# Reading a minibinder interface on 4-coumarate–CoA ligase

Target, 4-coumarate–CoA ligase from flowering plants (possibly a single domain): FVVDRLKELIKYKAYQQVAPVELELILQSLPEIFDAAVMPYPHEEAGEIPMALVVRQPGSKITEAQIMEHVAKQVAPYKKVRKVLFIDSIPRSPAGKILRRQLSSHLSRL

Starting binder, 71 residues: MSAERRRRAREFLERISRRILERLRYFESEELAERVVRPMIEKLRSQGFLDLERRFRREAERILRERRRRQ

This is the structural model for those sequences.
Amino acid sequence: FVVDRLKELIKYKAYQQVAPVELELILQSLPEIFDAAVMPYPHEEAGEIPMALVVRQPGSKITEAQIMEHVAKQVAPYKKVRKVLFIDSIPRSPAGKILRRQLSSHLSRL
Amino acid sequence: MSAERRRRAREFLERISRRILERLRYFESEELAERVVRPMIEKLRSQGFLDLERRFRREAERILRERRRRQ
Repeated sequence: FVVDRLKELIKYKAYQQVAPVELELILQSLPEIFDAAVMPYPHEEAGEIPMALVVRQPGSKITEAQIMEHVAKQVAPYKKVRKVLFIDSIPRSPAGKILRRQLSSHLSRL
Repeated sequence: MSAERRRRAREFLERISRRILERLRYFESEELAERVVRPMIEKLRSQGFLDLERRFRREAERILRERRRRQ
């Protein structure tokens, strides 16, 4: 039944309907943040939620709560960043593309 | 700061700026687009890349004006 499949897709992976690039640009524009990537984080009920991997500018004291609040003011509730991890660098190709396969190694830190 | 580190920082910020400009037409709303543009202007200014800030600001304003006309 088509309705059952639509309900399953919507519930199965909330992150599927969130474009990482939009959230990344919001974060990357902040003066206190050097770089950022957004990736799926496993969640029992939602399947996946947006997690931000953040590299702070040297000397910045921006907190997880401040980052999450900043994003929450900009986007619809289902797009909210619900997890933040501070890291040393975002893996990128020479052309500047985020190497998304390498981001999953950070899940073990949570 | 070495001249090499400053050059790399400028190149990185220029790439981020370009990505923002490419996406400005497609943000969900003009309000969201402005909320990305304004902090980026401050970021470029605070790091002393004033020529890059001026180019980014002018191009962002042009795109946002064009976006409004299509609406």

The site centers on a target helix carrying Val21, Glu22, Glu24, Leu25, Ile26, Gln28 and Ser29. It continues through Pro31 to a strand bearing Phe34 and Asp35, with Lys73, Gln74, Lys79 and the loop around Arg92 nearby. The binder meets it with two helices and their connecting loop.

All structures and effects on binding here come from computation, not experiment. Each candidate is compared with the parent sequence, the best design up to that point.

## The second helix and the approach to the loop

Q: What does Tyr26His/Val36Ile do to the starting binder?

A: Predicted affinity is lower. Binder position 26 has no steady target contact as either residue, and Ile36 rests on target Ile26 just as valine did. Binder Pro39 loses touch with target Leu30, but this pair alone cannot show which change is responsible.

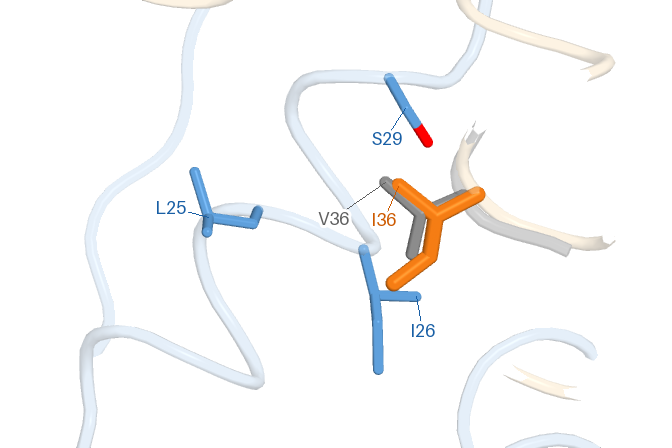
Val36Ile beside target Leu25, Ile26 and Ser29, with the old side chain gray, the new one orange and the target's residues blue. These views use one predicted model apiece and draw its polar contacts as dashes; only those that persist from model to model count as bonds in the text.

Q: How does Gln47Leu fare?

A: It is predicted to bind far worse, and the complex can no longer be modelled reliably. Binder Gln47 only grazes target Gln57. A polar side chain may suit this edge better than a greasy one, but so faint a contact does not explain so large a drop.

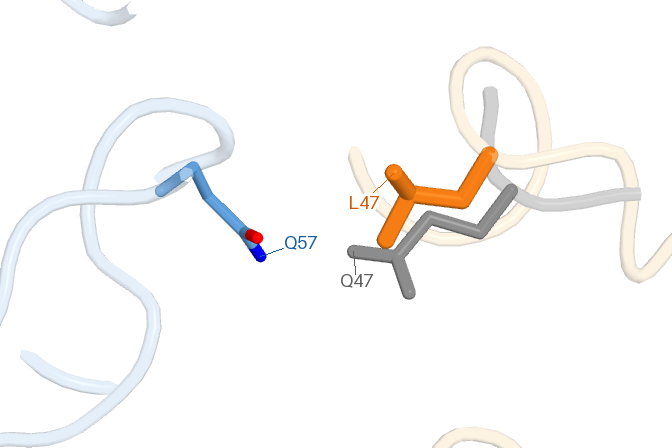
Gln47Leu next to target Gln57.

Q: What happens with Tyr26His alone?

A: The candidate is predicted to bind worse. Again neither residue holds a target contact, and again binder Pro39 parts from target Leu30. This change therefore suffices for a loss without Val36Ile, perhaps through an indirect effect on the binder's shape.

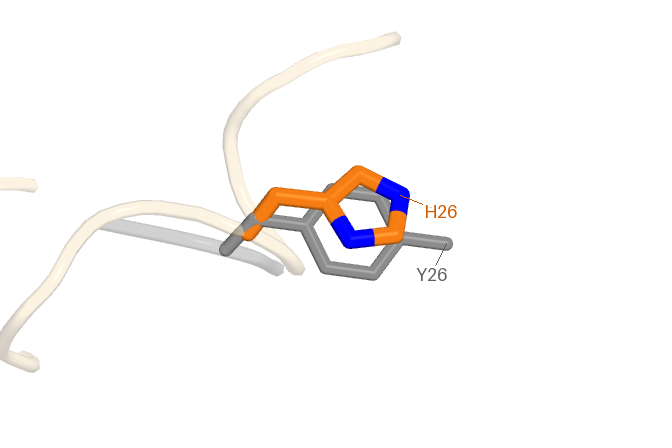
Tyr26His, with no target residue close enough to be drawn.

Q: What is the effect of Arg35Ile?

A: Predicted affinity is much lower, with no dependable binding pose. Binder Arg35 lies against target Gln74 and hydrogen-bonds to the backbone of target Lys73. Short, branched isoleucine has neither the reach nor a side-chain hydrogen-bond donor, which may account for the loss.

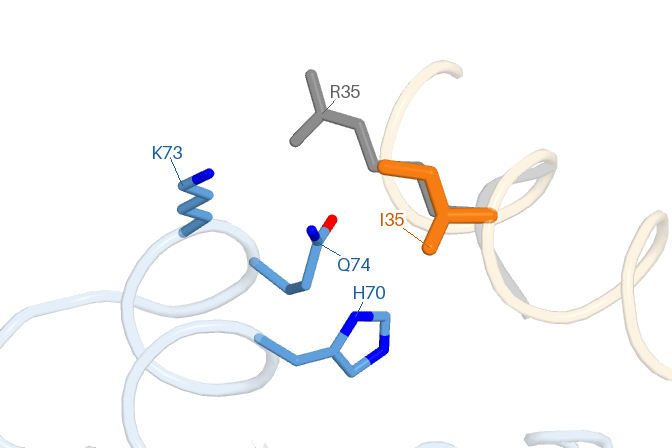
Arg35Ile near target His70, Lys73 and Gln74.

Q: How does Met40Tyr/Lys43Leu compare with the parent sequence?

A: It is predicted to bind much worse, and its placement becomes uncertain. Binder Met40 sits on target Ser29, with a hydrogen bond between their backbones. Binder Lys43 lies across target Leu30 and Pro31 and bonds to the backbone of target Gln28 and Ile33. Leucine cannot donate those bonds, and tyrosine may crowd Ser29, so either change could be at fault.

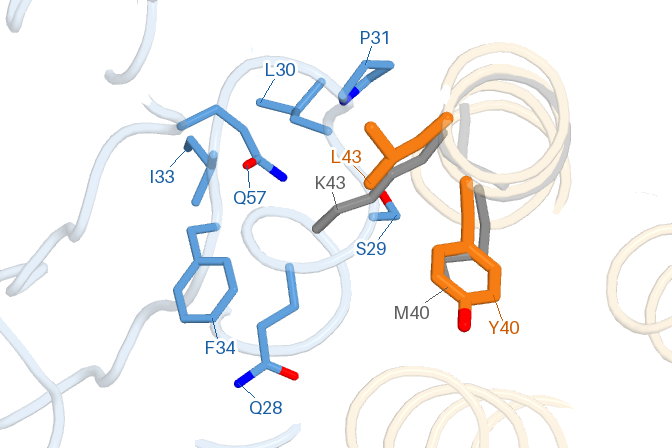
Met40Tyr/Lys43Leu laid onto the parent's pose, near target Gln28, Ser29, Leu30, Pro31 and Ile33.

## The first helix and the connecting loop

Q: What follows from Phe12Asp/Arg15Tyr?

A: Predicted affinity falls steeply, and no convincing complex emerges. Binder Phe12 covers target Phe34, Asp35 and Arg92, while binder Arg15 just brushes target Ala95 and Gly96. Aspartate would remove a nonpolar surface and put a negative charge near Asp35. That is a plausible cause, though the tyrosine may contribute.

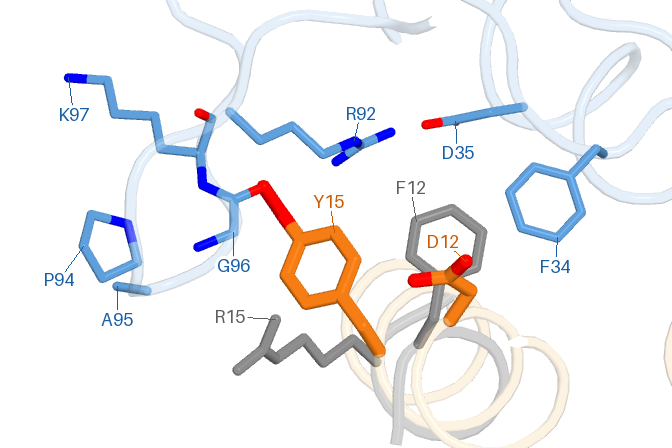
Phe12Asp/Arg15Tyr near target Phe34, Asp35, Arg92, Ala95 and Gly96.

Q: What does Phe27Tyr do?

A: This candidate is predicted to bind far worse and has no trustworthy pose. Phe27, in the binder's loop, lies against target Glu22 and Leu25. Tyrosine adds only a hydroxyl, so the ring may occupy a spot with little room or no suitable partner for that group.

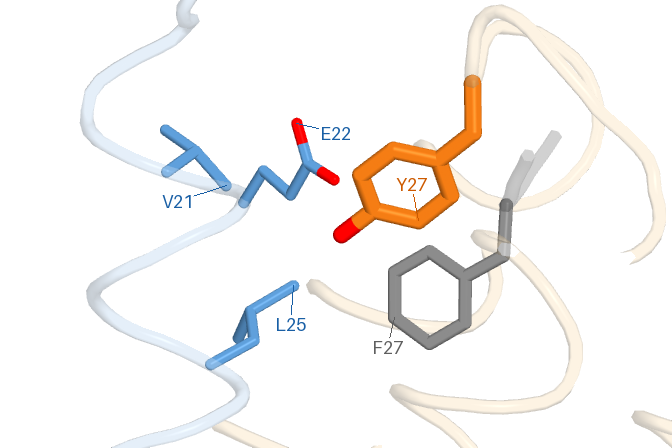
Phe27Tyr beside target Val21, Glu22 and Leu25.

Q: How does Arg19Val/Arg35Asp turn out?

A: Predicted affinity is far lower, and the pose is unresolved. Valine would remove the like-charge pairing of binder Arg19 with target Arg92, but any benefit is hidden. Aspartate at binder position 35 cannot reproduce arginine's bond to the target Lys73 backbone. The result agrees with Arg35Ile without isolating either change.

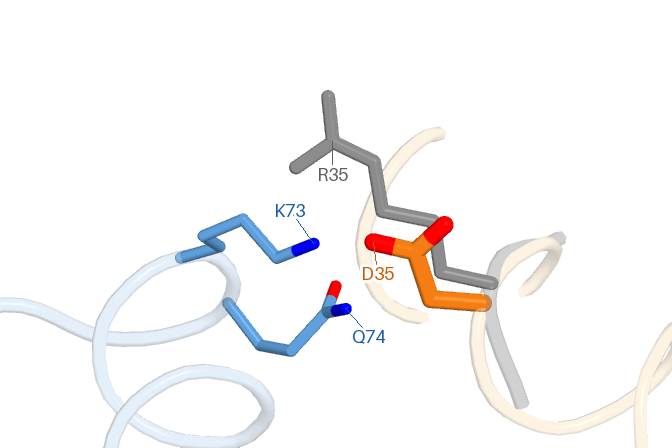
Arg35Asp laid onto the parent's pose, near target Lys73 and Gln74.

Q: What is the outcome of Phe12Leu?

A: It is predicted to bind far better and becomes the parent sequence. Binder Leu12 touches the same target residues as phenylalanine did: Phe34, Asp35 and Arg92. A smaller, more flexible nonpolar group may fit them more comfortably, although the contacts alone do not explain the gain. Binder Pro39 loses target Leu30 here too, so that contact seems dispensable.

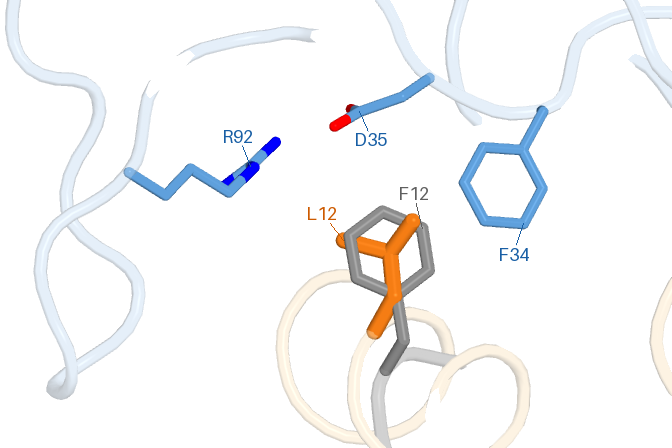
Phe12Leu against target Phe34, Asp35 and Arg92.

Q: On this Leu12 parent, what does Ile16Val/Glu28Val do?

A: Predicted affinity drops sharply, leaving no reliable pose. Binder Ile16 leans on target Gln28, and valine is one carbon smaller. Binder Glu28 forms a salt bridge with target Lys79, though it also lies near the like-charged target Glu22. Valine there removes both attraction and repulsion. The lost bridge, looser packing or both could be responsible.

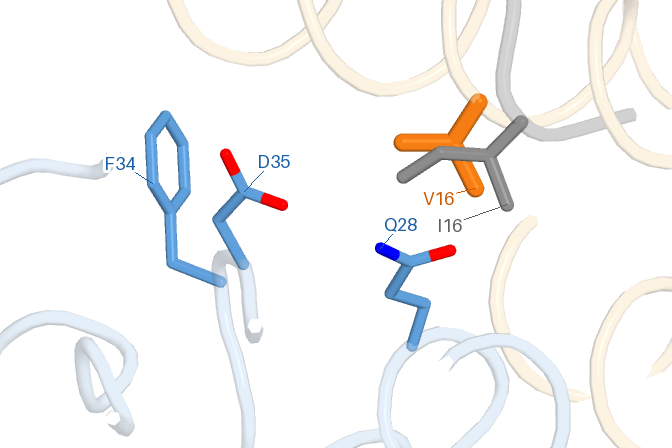
Ile16Val near target Gln28, Phe34 and Asp35.

## Contacts across both helices

Q: How does Leu12Gln/Lys43Arg fare?

A: The candidate is predicted to bind much worse, and its position on the target is unclear. Glutamine puts a polar amide where binder Leu12 meets target Phe34. Arginine keeps the charge of binder Lys43 but alters the shape of a tip that now bonds to the backbone of target Gln28, Leu30 and Ile33. Either could disturb the fit.

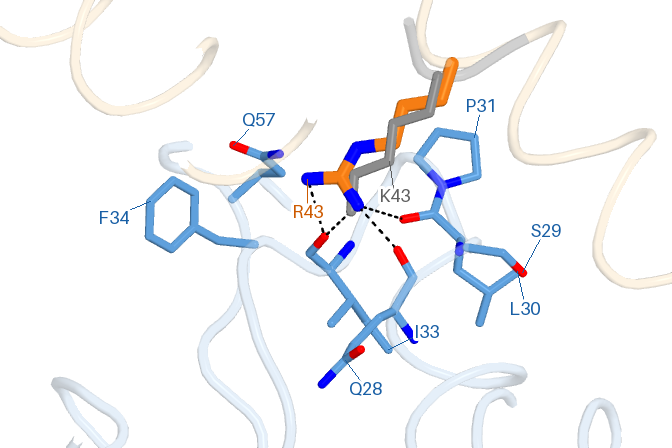
Lys43Arg near target Gln28, Leu30, Pro31 and Ile33.

Q: And Arg15Gln/Lys43Arg?

A: Predicted affinity is lower. Binder Gln15 still touches target Gly96 but lacks the hydrogen bond that Arg15 makes to the target Pro94 backbone in this parent. Binder Arg43 keeps its bonds to target Gln28 and Ile33 and its contact with Pro31, while trading Leu30 for Phe34. The two effects cannot be separated. Because Arg43 can be accommodated here, Leu12Gln looks the likelier cause of the previous, larger drop.

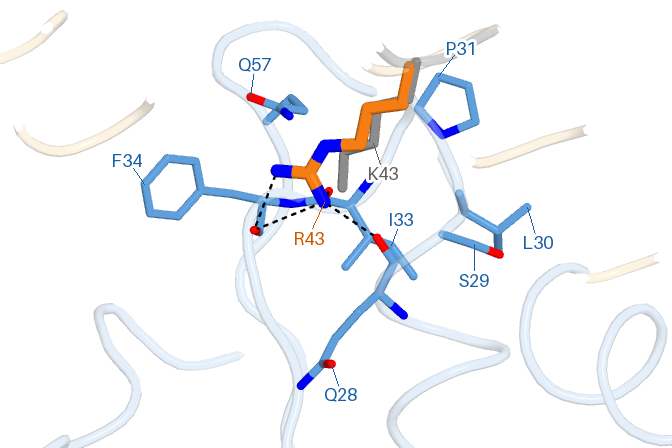
Lys43Arg beside target Gln28, Leu30, Pro31, Ile33 and Phe34.

Q: What comes of Arg23Phe/Leu32Ser?

A: It is predicted to bind better, and both changes join Leu12 in the parent sequence. Binder Phe23 lies on target Val21 and Leu25, as arginine did, and an uncharged ring plausibly suits that nonpolar patch better. Binder Ser32 gives up leucine's contacts with target Glu22, Ile26 and Gln74. Those contacts are evidently expendable in this combination, but neither change can be credited alone.

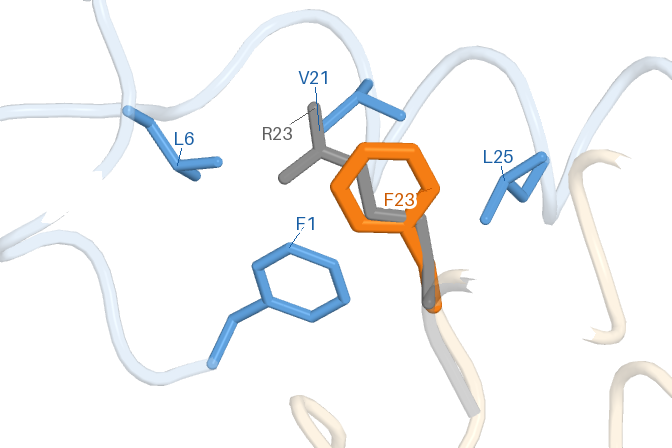
Arg23Phe near target Phe1, Leu6, Val21 and Leu25.

## The rim and the central helix face

Q: What does Ala9Val do to this parent?

A: Predicted affinity is about the same, so the change is not kept. Binder Val9 makes fuller contact with target Phe34, which alanine only skims. Elsewhere, binder Met40 gains a backbone hydrogen bond with target Ser29, while binder Lys43 loses its bond to target Leu30. These shifts may offset one another.

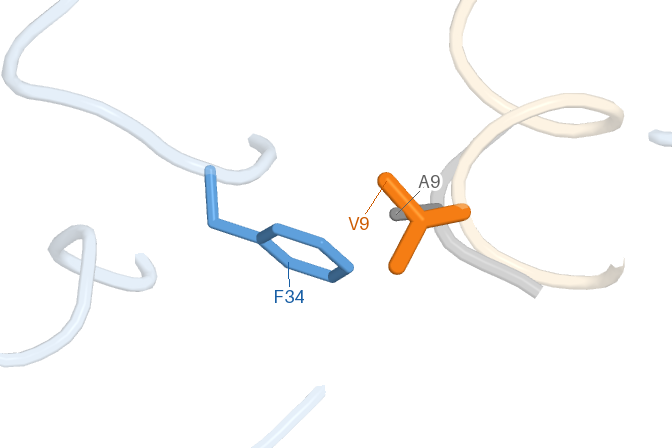
Ala9Val beside target Phe34.

Q: What about Glu42Leu?

A: It is predicted to bind about as well as the parent sequence, which stays in place. Binder Glu42 rests on target Pro31, whereas leucine hardly reaches it, and binder Tyr26 picks up a contact with target Leu6. The negative charge at position 42 appears unnecessary.

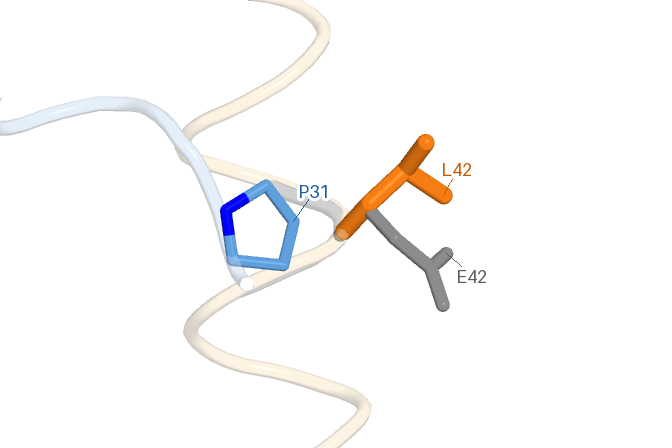
Glu42Leu next to target Pro31.

Q: How does Phe27Asp/Lys43Trp compare?

A: Predicted affinity is much lower, and no credible pose is found. Aspartate replaces the ring of binder Phe27 with a charge beside nonpolar target Leu25. Bulky tryptophan is unlikely to reproduce the bonds from binder Lys43 to the backbone of target Gln28, Leu30 and Ile33. Either change could be costly.

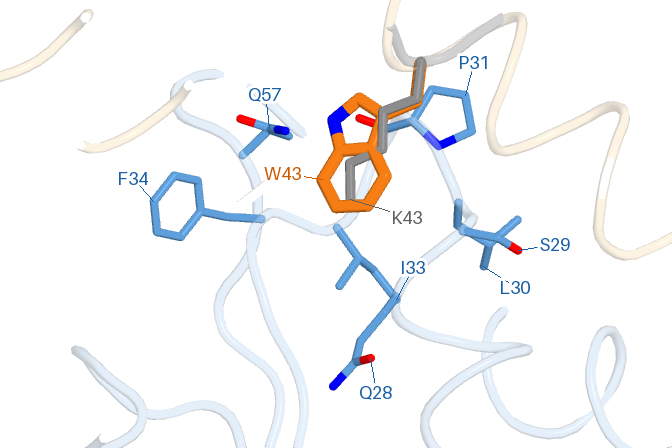
Lys43Trp laid onto the parent's pose, near target Gln28, Leu30, Pro31 and Ile33.

Q: What is the effect of Arg19Leu?

A: The candidate is predicted to bind far worse and cannot be placed with confidence. In this parent, binder Arg19 lies along target Val21 and Leu25 and forms a salt bridge with target Glu24, despite the nearby positive charge of target Arg100. Leucine offers nonpolar surface but no charge, suggesting that the bridge and arginine's reach outweigh the repulsion.

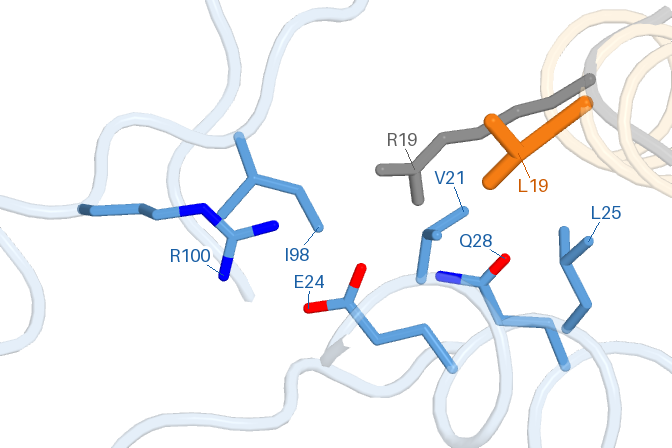
Arg19Leu laid onto the parent's pose, near target Val21, Glu24, Leu25 and Arg100.

Q: What happens with Ile16Val/Val36Ala?

A: Predicted affinity is far lower, with no settled pose. Both changes trim packing side chains, binder Ile16 against target Gln28 and binder Val36 against target Ile26, and may leave gaps. Both candidates containing Ile16Val lose heavily, which casts suspicion on it, but it is never tested alone.

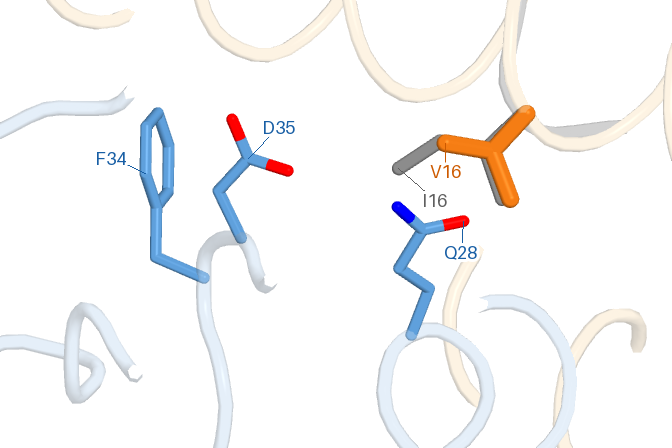
Ile16Val beside target Gln28, Phe34 and Asp35.

Q: How does Ala9Val/Glu42Gln turn out?

A: Predicted affinity is essentially unchanged, and neither change is carried forward. Binder Val9 again settles against target Phe34, and binder Met40 again bonds to the target Ser29 backbone. Binder Gln42 has only a glancing contact with target Pro31. Both changed positions seem tolerant of these substitutions.

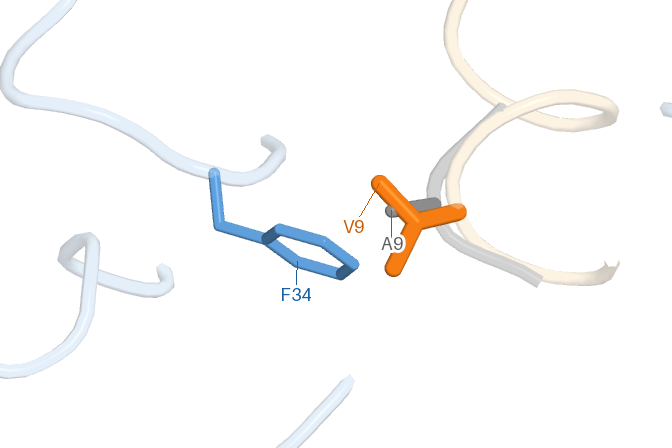
Ala9Val next to target Phe34.

## What this target wants

The best design carries Phe12Leu/Arg23Phe/Leu32Ser. It has a confidently modelled interface and is predicted to bind far better than the starting binder.

Final sequence: MSAERRRRARELLERISRRILEFLRYFESEESAERVVRPMIEKLRSQGFLDLERRFRREAERILRERRRRQ

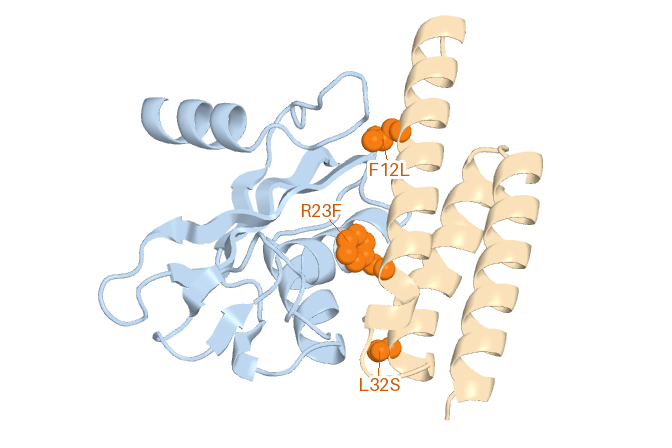
The whole final complex, with the target pale blue, the binder pale orange and the side chains that differ from the start as orange spheres.

The predictions favor close-fitting nonpolar side chains. The clearest case is binder position 12, where leucine outperforms phenylalanine against target Phe34, Asp35 and Arg92. Binder Ile20, Phe23 and Phe27 gather around target Leu25, although Ile20 is never varied and the support for Phe23 comes jointly with Ser32. Binder Ile16 and Val36 pack against target Gln28 and Ile26, and Met40 against target Ser29.

Around this core, the predictions favor keeping long, positively charged side chains: binder Arg19 for target Glu24, Arg35 along target Gln74, Lys43 for the backbone of target Gln28, Leu30 and Ile33, and Arg15 for the target Pro94 backbone. Binder Glu28 pairs with target Lys79. Of these five, only Arg19 and Arg35 are tested singly.

The predictions argue against nonpolar replacements at binder positions 19, 35 and 47, a hydroxyl on Phe27 and histidine at 26. Paired changes also caution against polar residues at 12, replacing Lys43 and shrinking Ile16 or Val36. Binder positions 9 and 42 accept the changes tried, but offer no predicted gain in affinity.